# Fitting a helical minibinder to a DUF1801 protein

The site on this target, a DUF1801 domain-containing protein from Actinomycetes, posed a mixed chemical problem. Its strands and loops placed positively charged lysines and arginines among aromatic rings and small polar side chains. A binder had to cover the greasy surfaces without leaving the charges and hydrogen-bonding groups beside them short of partners.

Target sequence: MTHHVGSPEVEAYLAALPAPHRETMKAVRATLRGLLPDAQEGISYGAPALLLNGRPVAGYAAFAKHLTYLPHSGSVLAGLAGDLTAYRFSKGSLRFAVDQPLPADLVARLVDARLVELGMSAVSDPGGPGPAPAPSAPAPPGCPPTA

Starting minibinder, 94 residues long: DEEEREILRRLRQELLSLLREFISDFREAIAGSEDIEEIAEEYLKAFEEKADELLERYRREYSDFPPEFLMELWEAVIFAAEEFVDIVLDLKEQ

Co-folded model of the target and the binder:
């Protein structure tokens, strides 16, 4: 059993979609679940979303003639505009074809940008010189030092 | 919260009214036209501008509400704009 027990509401949403929408959205969902294994799935404003600590990180919605990725941010898409030249997008929605899933590496960048915005980096030290972790934070205040 | 549901209902009613107006105007604009792509781009941009103006009015009026609620207002506007995109794409293909 994955940590990601699928929401019945998200499953129902996807099951109701026609071809090719359903398979395309399943691919995007799978990419998102792989990137956000600890996120809860739910419905936000009538469409699936992945949430960390009650905060939406990523969402997706199907329309009859297009699909959309929802970063739940007015800034994420503008900040990635150079990576989005093949797509039409607004401040809050990224549109894609009903039969062409967003590339997994693009989805990863969208998610990472949102996590940075929320202060929830997916990589604990992405700008560091090496993978060696920084030392732990100092002992909490009020913990007396030993002599 | 009952107040938040009433505000959101009012916004949705305004968005539906905006949608109906734009759909009707778009249908008329493309009737007998050979410039459907340019007309579609014009109407998509105009709808997004009007929807953004509506959102900004609500965000200013209810700026002291919880961030979660302000996000719901934003989501309502985005979904209306995306519905208009869907309708424009459908009507272009007719």

All structures and outcomes here came from computation, so they are plausible predictions that no experiment has checked.

The binder met the target mainly through its third helix, with help from the other two. A script chose the replacements, and each mutant was built on and compared with the baseline, the best design up to that point.

## E48Y and E75S

With E48Y and E75S, computed binding went down sharply. The binder's Glu48 had formed a salt bridge with target Arg95, while Glu75 had hydrogen-bonded to target Ser44 and His72 and rested against Tyr45. The mutant could not be placed reliably on the target. Tyrosine removed a charge and serine shortened a polar side chain, so either could have contributed.

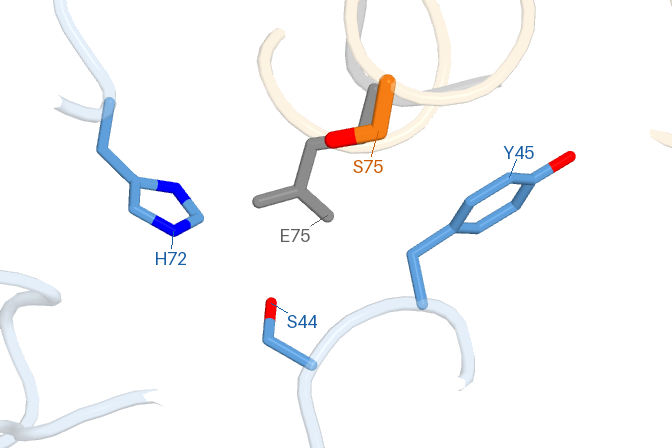
E75S on the baseline pose near target Ser44, Tyr45 and His72, with the old side chain gray, the new one orange and target residues blue. Here and below, any dashes link polar atoms that lie close in one sampled model; the text follows the consensus of the predictions, so the two can differ.

## E72Q and E82R

The E72Q, E82R mutant was a far poorer predicted binder. Binder Glu72 had only grazed target Tyr45, but Glu82 had hydrogen-bonded to the target's His66 and Ser93 and paired with its Arg95. No dependable pose emerged. Putting a positive charge beside that arginine seemed the likelier cause, although neither replacement was tested alone.

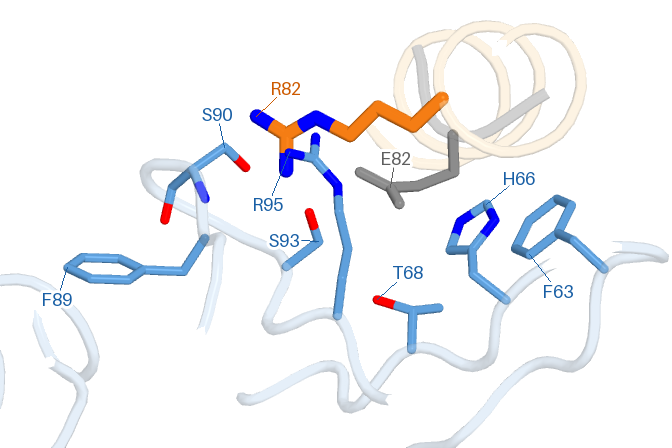
E82R on the baseline pose, among target Phe63, His66, Ser93 and Arg95.

## W74H and A76F

Combining W74H with A76F gave a design far inferior by the score. The binder's Trp74 had lain across target His72, Ser73, Gly74 and Gly92, and Ala76 had sat against target Tyr45. Histidine may have covered too little surface, or phenylalanine may have crowded the tyrosine, but the mutant's placement was too uncertain to tell.

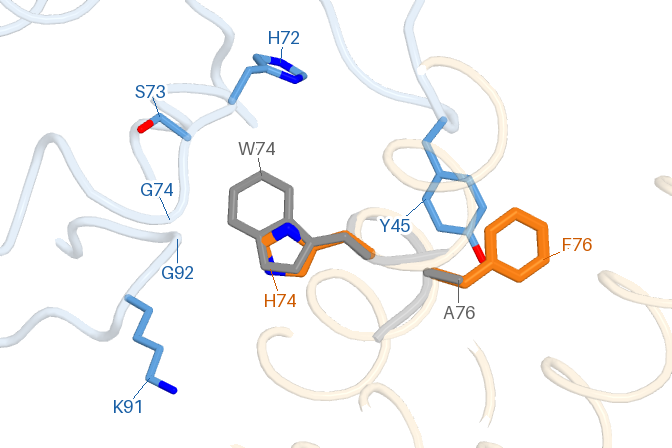
W74H and A76F on the baseline pose, with target Tyr45, His72 and Gly92.

## A76V and D86F

Computed binding fell steeply with A76V and D86F, and no trustworthy pose remained. Binder Asp86 had accepted hydrogen bonds from the backbone of target Ala64 and Lys65, which a phenylalanine ring cannot do in the same way. Valine also added a branched side chain, less suited to a helix, where alanine had met target Tyr45.

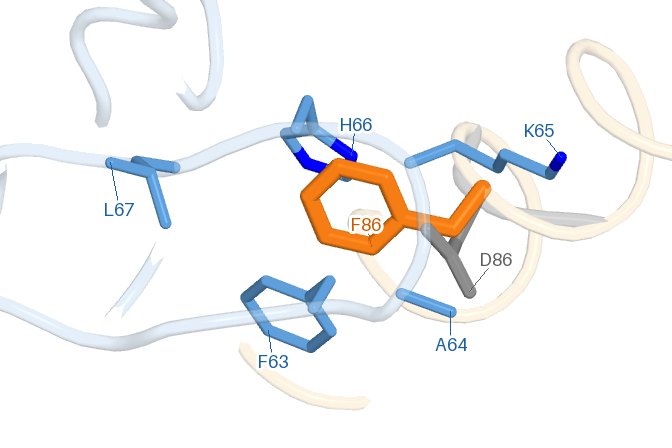
D86F on the baseline pose, beside target Phe63, Ala64, Lys65 and His66.

## L44F and D86E

L44F with D86E made a much poorer predicted binder. Binder Leu44 had leaned on target Arg88, and Asp86 had fitted against the target loop from Phe63 to Lys65. Glutamate kept the charge, but its extra carbon may have spoiled the hydrogen-bond geometry. Without a reliable pose, the bulkier Phe44 could not be ruled out.

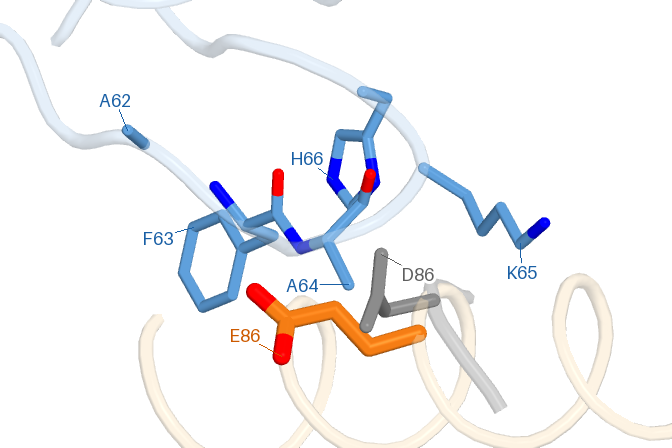
D86E on the baseline pose, with target Phe63, Ala64 and Lys65.

## A76M and D86W

By the score, the A76M, D86W mutant was greatly inferior. Methionine lengthened the side chain facing target Tyr45, and tryptophan removed the carboxylate that had held the backbone of target Ala64 and Lys65. The new contacts could not be established. Every replacement of binder Asp86 had accompanied a large loss, which suggested a need for aspartate, though each came with a second change.

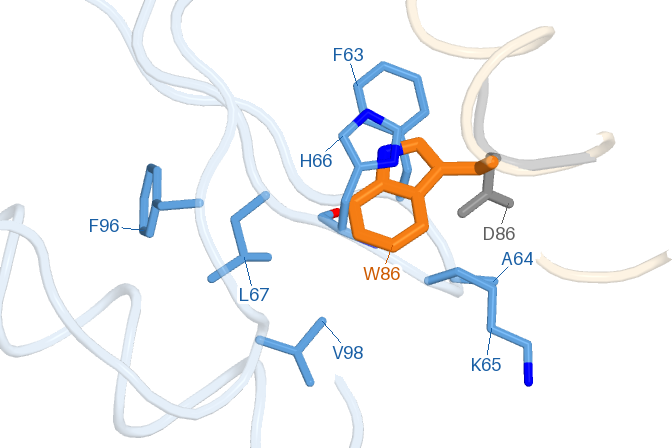
D86W on the baseline pose, near target Phe63, Lys65, His66 and Phe96.

## L44I and F79W

L44I and F79W sent computed binding far down. Binder Phe79 had nestled among target Tyr45, Ala47, Ala61, Phe63 and Leu70. Tryptophan kept the packing with Ala61 and Phe63 and hydrogen-bonded to the Tyr45 backbone, but the binder shifted and its Ala76 came away from that tyrosine.

Binder Ile44 only brushed target Arg95, no longer lying on Arg88, which gained a salt bridge to binder Glu37. The larger ring at position 79 may have pushed the helix out of place, at a cost the new polar contacts did not repay.

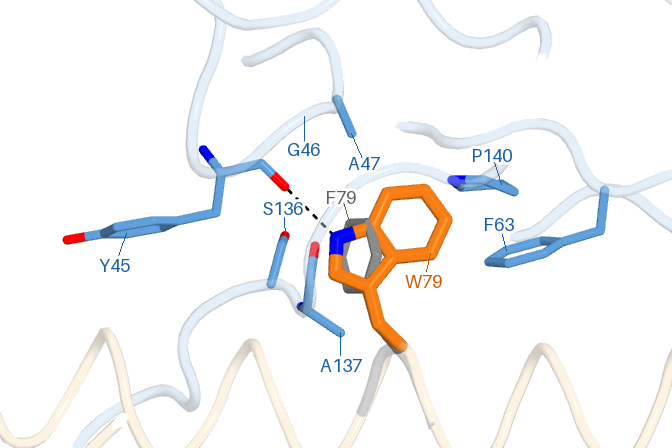
F79W with the old binder laid onto the new pose, near target Tyr45, Ala47 and Phe63.

## L44S and E68D

The L44S, E68D mutant was a better predicted binder. Serine gave up the leucine's contact with target Arg88, and neither new side chain touched the target steadily, nor had Glu68. Elsewhere, binder Asp86 gained hydrogen bonds to the backbone and side chain of target His66, and binder Glu82 reached target Thr68. The salt bridge from binder Asp52 to target Lys91 was lost.

Contacts at the replaced positions did not explain the gain, though a subtle reseating of the third helix might have. Both replacements were carried into the new baseline.

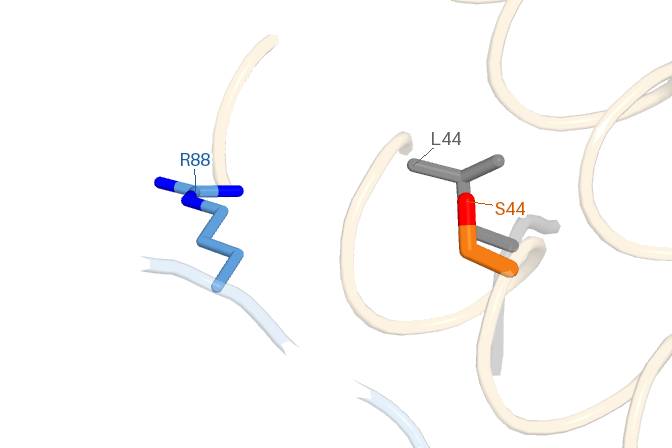
L44S beside target Arg88.

## F79L and E82M

With F79L and E82M, computed binding dropped a long way, leaving no credible pose. Leucine offered less surface to the target patch around Tyr45, Phe63 and Leu70. Methionine could not reproduce binder Glu82's salt bridge to target Arg95 or its hydrogen bonds to His66 and Ser93. This mutant alone could not separate the two effects.

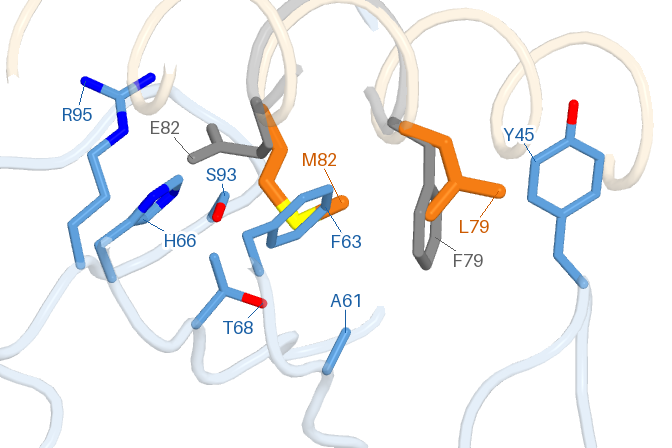
F79L and E82M on the baseline pose, with target Tyr45, Phe63, His66 and Arg95.

## E75T and F79L

E75T together with F79L was superior by the score. Binder Thr75 kept the glutamate's hydrogen bond to target Ser44 and its contact with Tyr45, and also packed against Ser44, a role suited to a side chain bearing both a hydroxyl and a methyl group. Leu79 retained only target Phe63 from the phenylalanine's partners.

Binder Met71 and Glu72 settled against target Ser44, and binder Asp52 regained target Lys91. Meanwhile, binder Arg12 left target Tyr45 and binder Trp74 left target Ser73. Both replacements joined the baseline, with neither isolated as the cause. Since leucine was tolerated here, E82M became the stronger suspect in the previous mutant.

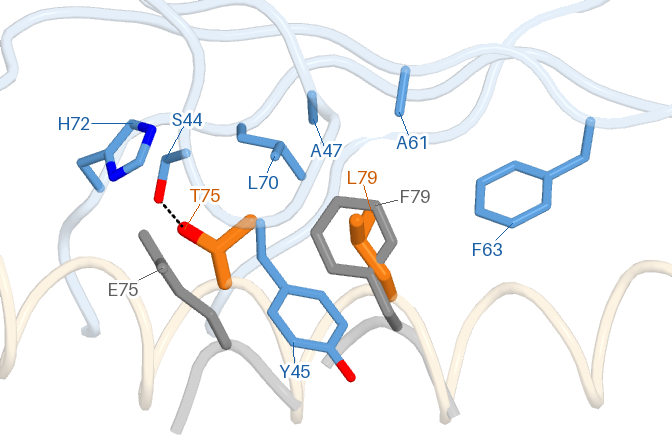
E75T and F79L among target Ser44, Tyr45, Phe63, Leu70 and His72.

## E37D and E49A

With E37D and E49A, computed binding went down. Binder Glu37 had made only glancing contact with target Arg88, and the shorter aspartate had no lasting partner. Position 49 had none before or after. Binder Trp74 picked up target Ser73 and Gly74, but Asp52 lost target Lys91 and Met71 lost target Ser44 and Pro56. The effect therefore appeared to be indirect.

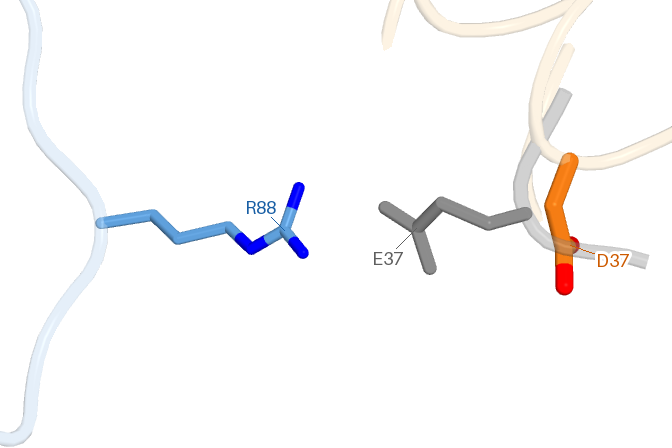
E37D near target Arg88.

## E56D and I78L

E56D plus I78L produced a poorer predicted binder. Neither acid at binder position 56 engaged the target steadily, and Leu78 lay on target Gly92 as isoleucine had. Yet the pose moved: binder Met71 and Glu72 left target Ser44, and Glu72 lost its hydrogen bond to the target's Tyr45 backbone, while Trp74 gained target Ser73 and Gly74. Packing against glycine means packing against backbone, so different branching may have been enough to tilt the helix.

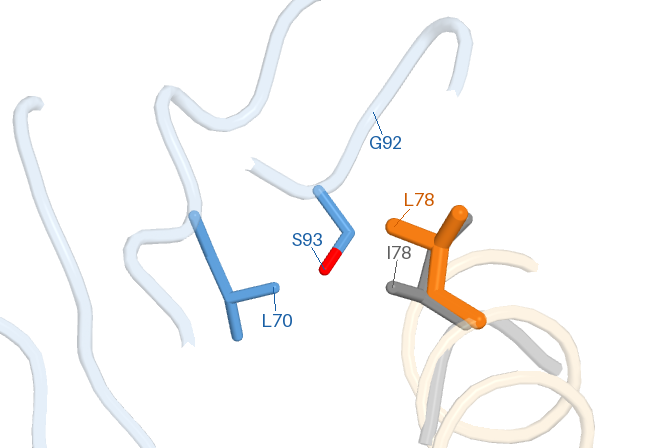
I78L with target Leu70, Gly92 and Ser93.

## L8F and E72L

The mutant carrying L8F and E72L was far inferior by the score. Binder Phe8 touched target Tyr45, as leucine had. Leu72 also lay against that tyrosine, giving up the glutamate's hydrogen bond to its backbone and the contact with target Ser44. The binder shifted, with Met71 losing target Ser44 and His72, and Trp74 trading target Leu70 for Ser73. Extra hydrophobic bulk around Tyr45 was apparently a poor substitute for the polar contact.

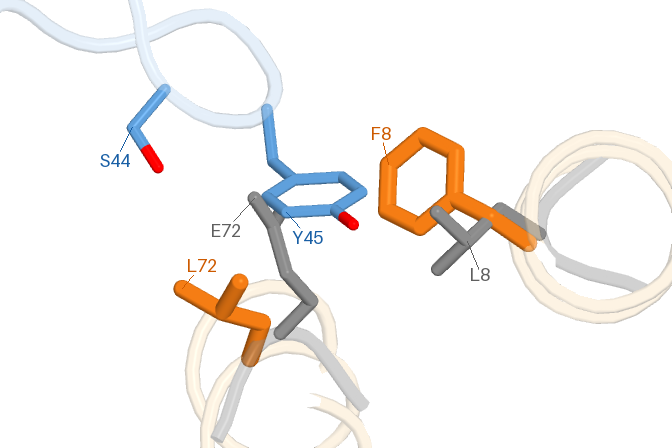
L8F and E72L near target Ser44 and Tyr45, with the old binder laid onto the new pose.

## I78L and E82M

Pairing I78L with E82M drove computed binding down heavily, and the complex had no convincing arrangement. Binder Ile78 had covered target Gly92, next to the network linking binder Glu82 to target His66, Ser93 and Arg95. Losing that carboxylate again seemed the main problem, although I78L may have added to it.

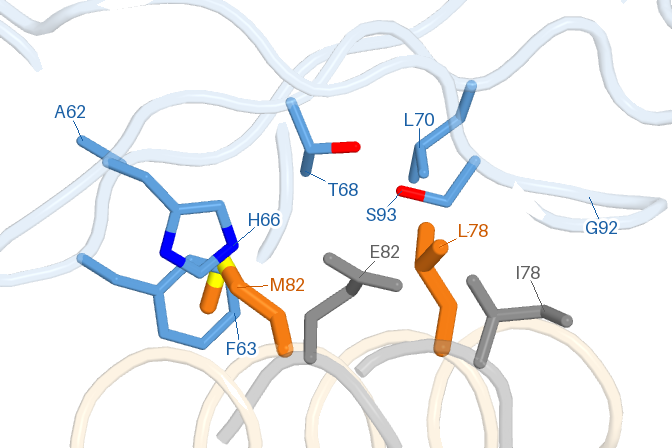
I78L and E82M on the baseline pose, among target Phe63, His66, Gly92 and Ser93.

## E48F and L89Y

E48F and L89Y yielded a much poorer predicted binder, whose position on the target was unresolved. Phenylalanine removed the acid that had paired with target Arg95, and tyrosine put a larger ring where binder Leu89 had fitted against target Lys65 and His66. Both aromatic replacements of binder Glu48 came with large losses, suggesting, without proving, that its salt bridge mattered.

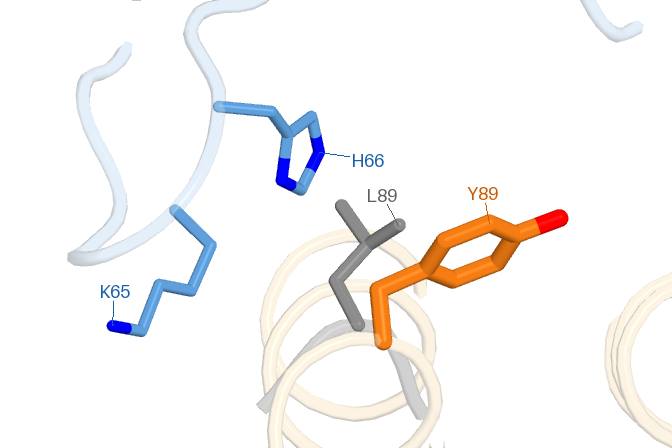
L89Y on the baseline pose, beside target Lys65 and His66.

## The design with L44S, E68D, E75T and F79L

The best design overall carried L44S, E68D, E75T and F79L. It was a far better predicted binder than the starting design, and its interface was modelled with confidence.

Final sequence: DEEEREILRRLRQELLSLLREFISDFREAIAGSEDIEEIAEEYSKAFEEKADELLERYRREYSDFPPDFLMELWTAVILAAEEFVDIVLDLKEQ

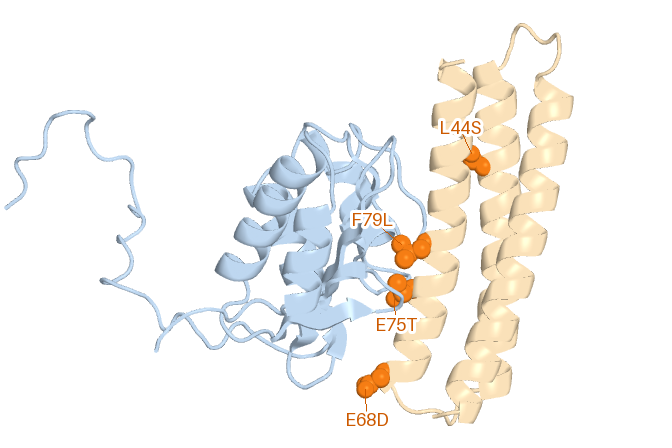
The whole final complex, with the target pale blue, the binder pale orange and the side chains changed by L44S, E68D, E75T and F79L as orange spheres.

## What this target wanted from a binder

The predictions favored well-placed acids. Binder Glu82 served target His66, Ser93 and Arg95, while the short Asp86 held the target backbone from Ala64 to His66. Around them, binder Glu41, Glu48 and Asp52 paired with target Arg88, Arg95 and Lys91 respectively, and binder Asp90 and Glu93 both paired with target Lys65.

Near target Ser44 and Tyr45, the favored binder combined hydrogen bonds from Glu72 and Thr75 with packing from Leu8, Met71 and a small Ala76. Further nonpolar contact came from binder Trp74 and Ile78 over target Gly92, Leu79 on target Phe63, and Val85 and Leu89 by target His66. Binder position 44 did not need a large hydrophobic side chain.

Because replacements came in pairs, the warnings were inferences. The predictions argued against removing the charge at binder position 48 or 82, lengthening Asp86, shrinking Trp74, making position 72 hydrophobic, or adding bulk at position 76, 79 or 89.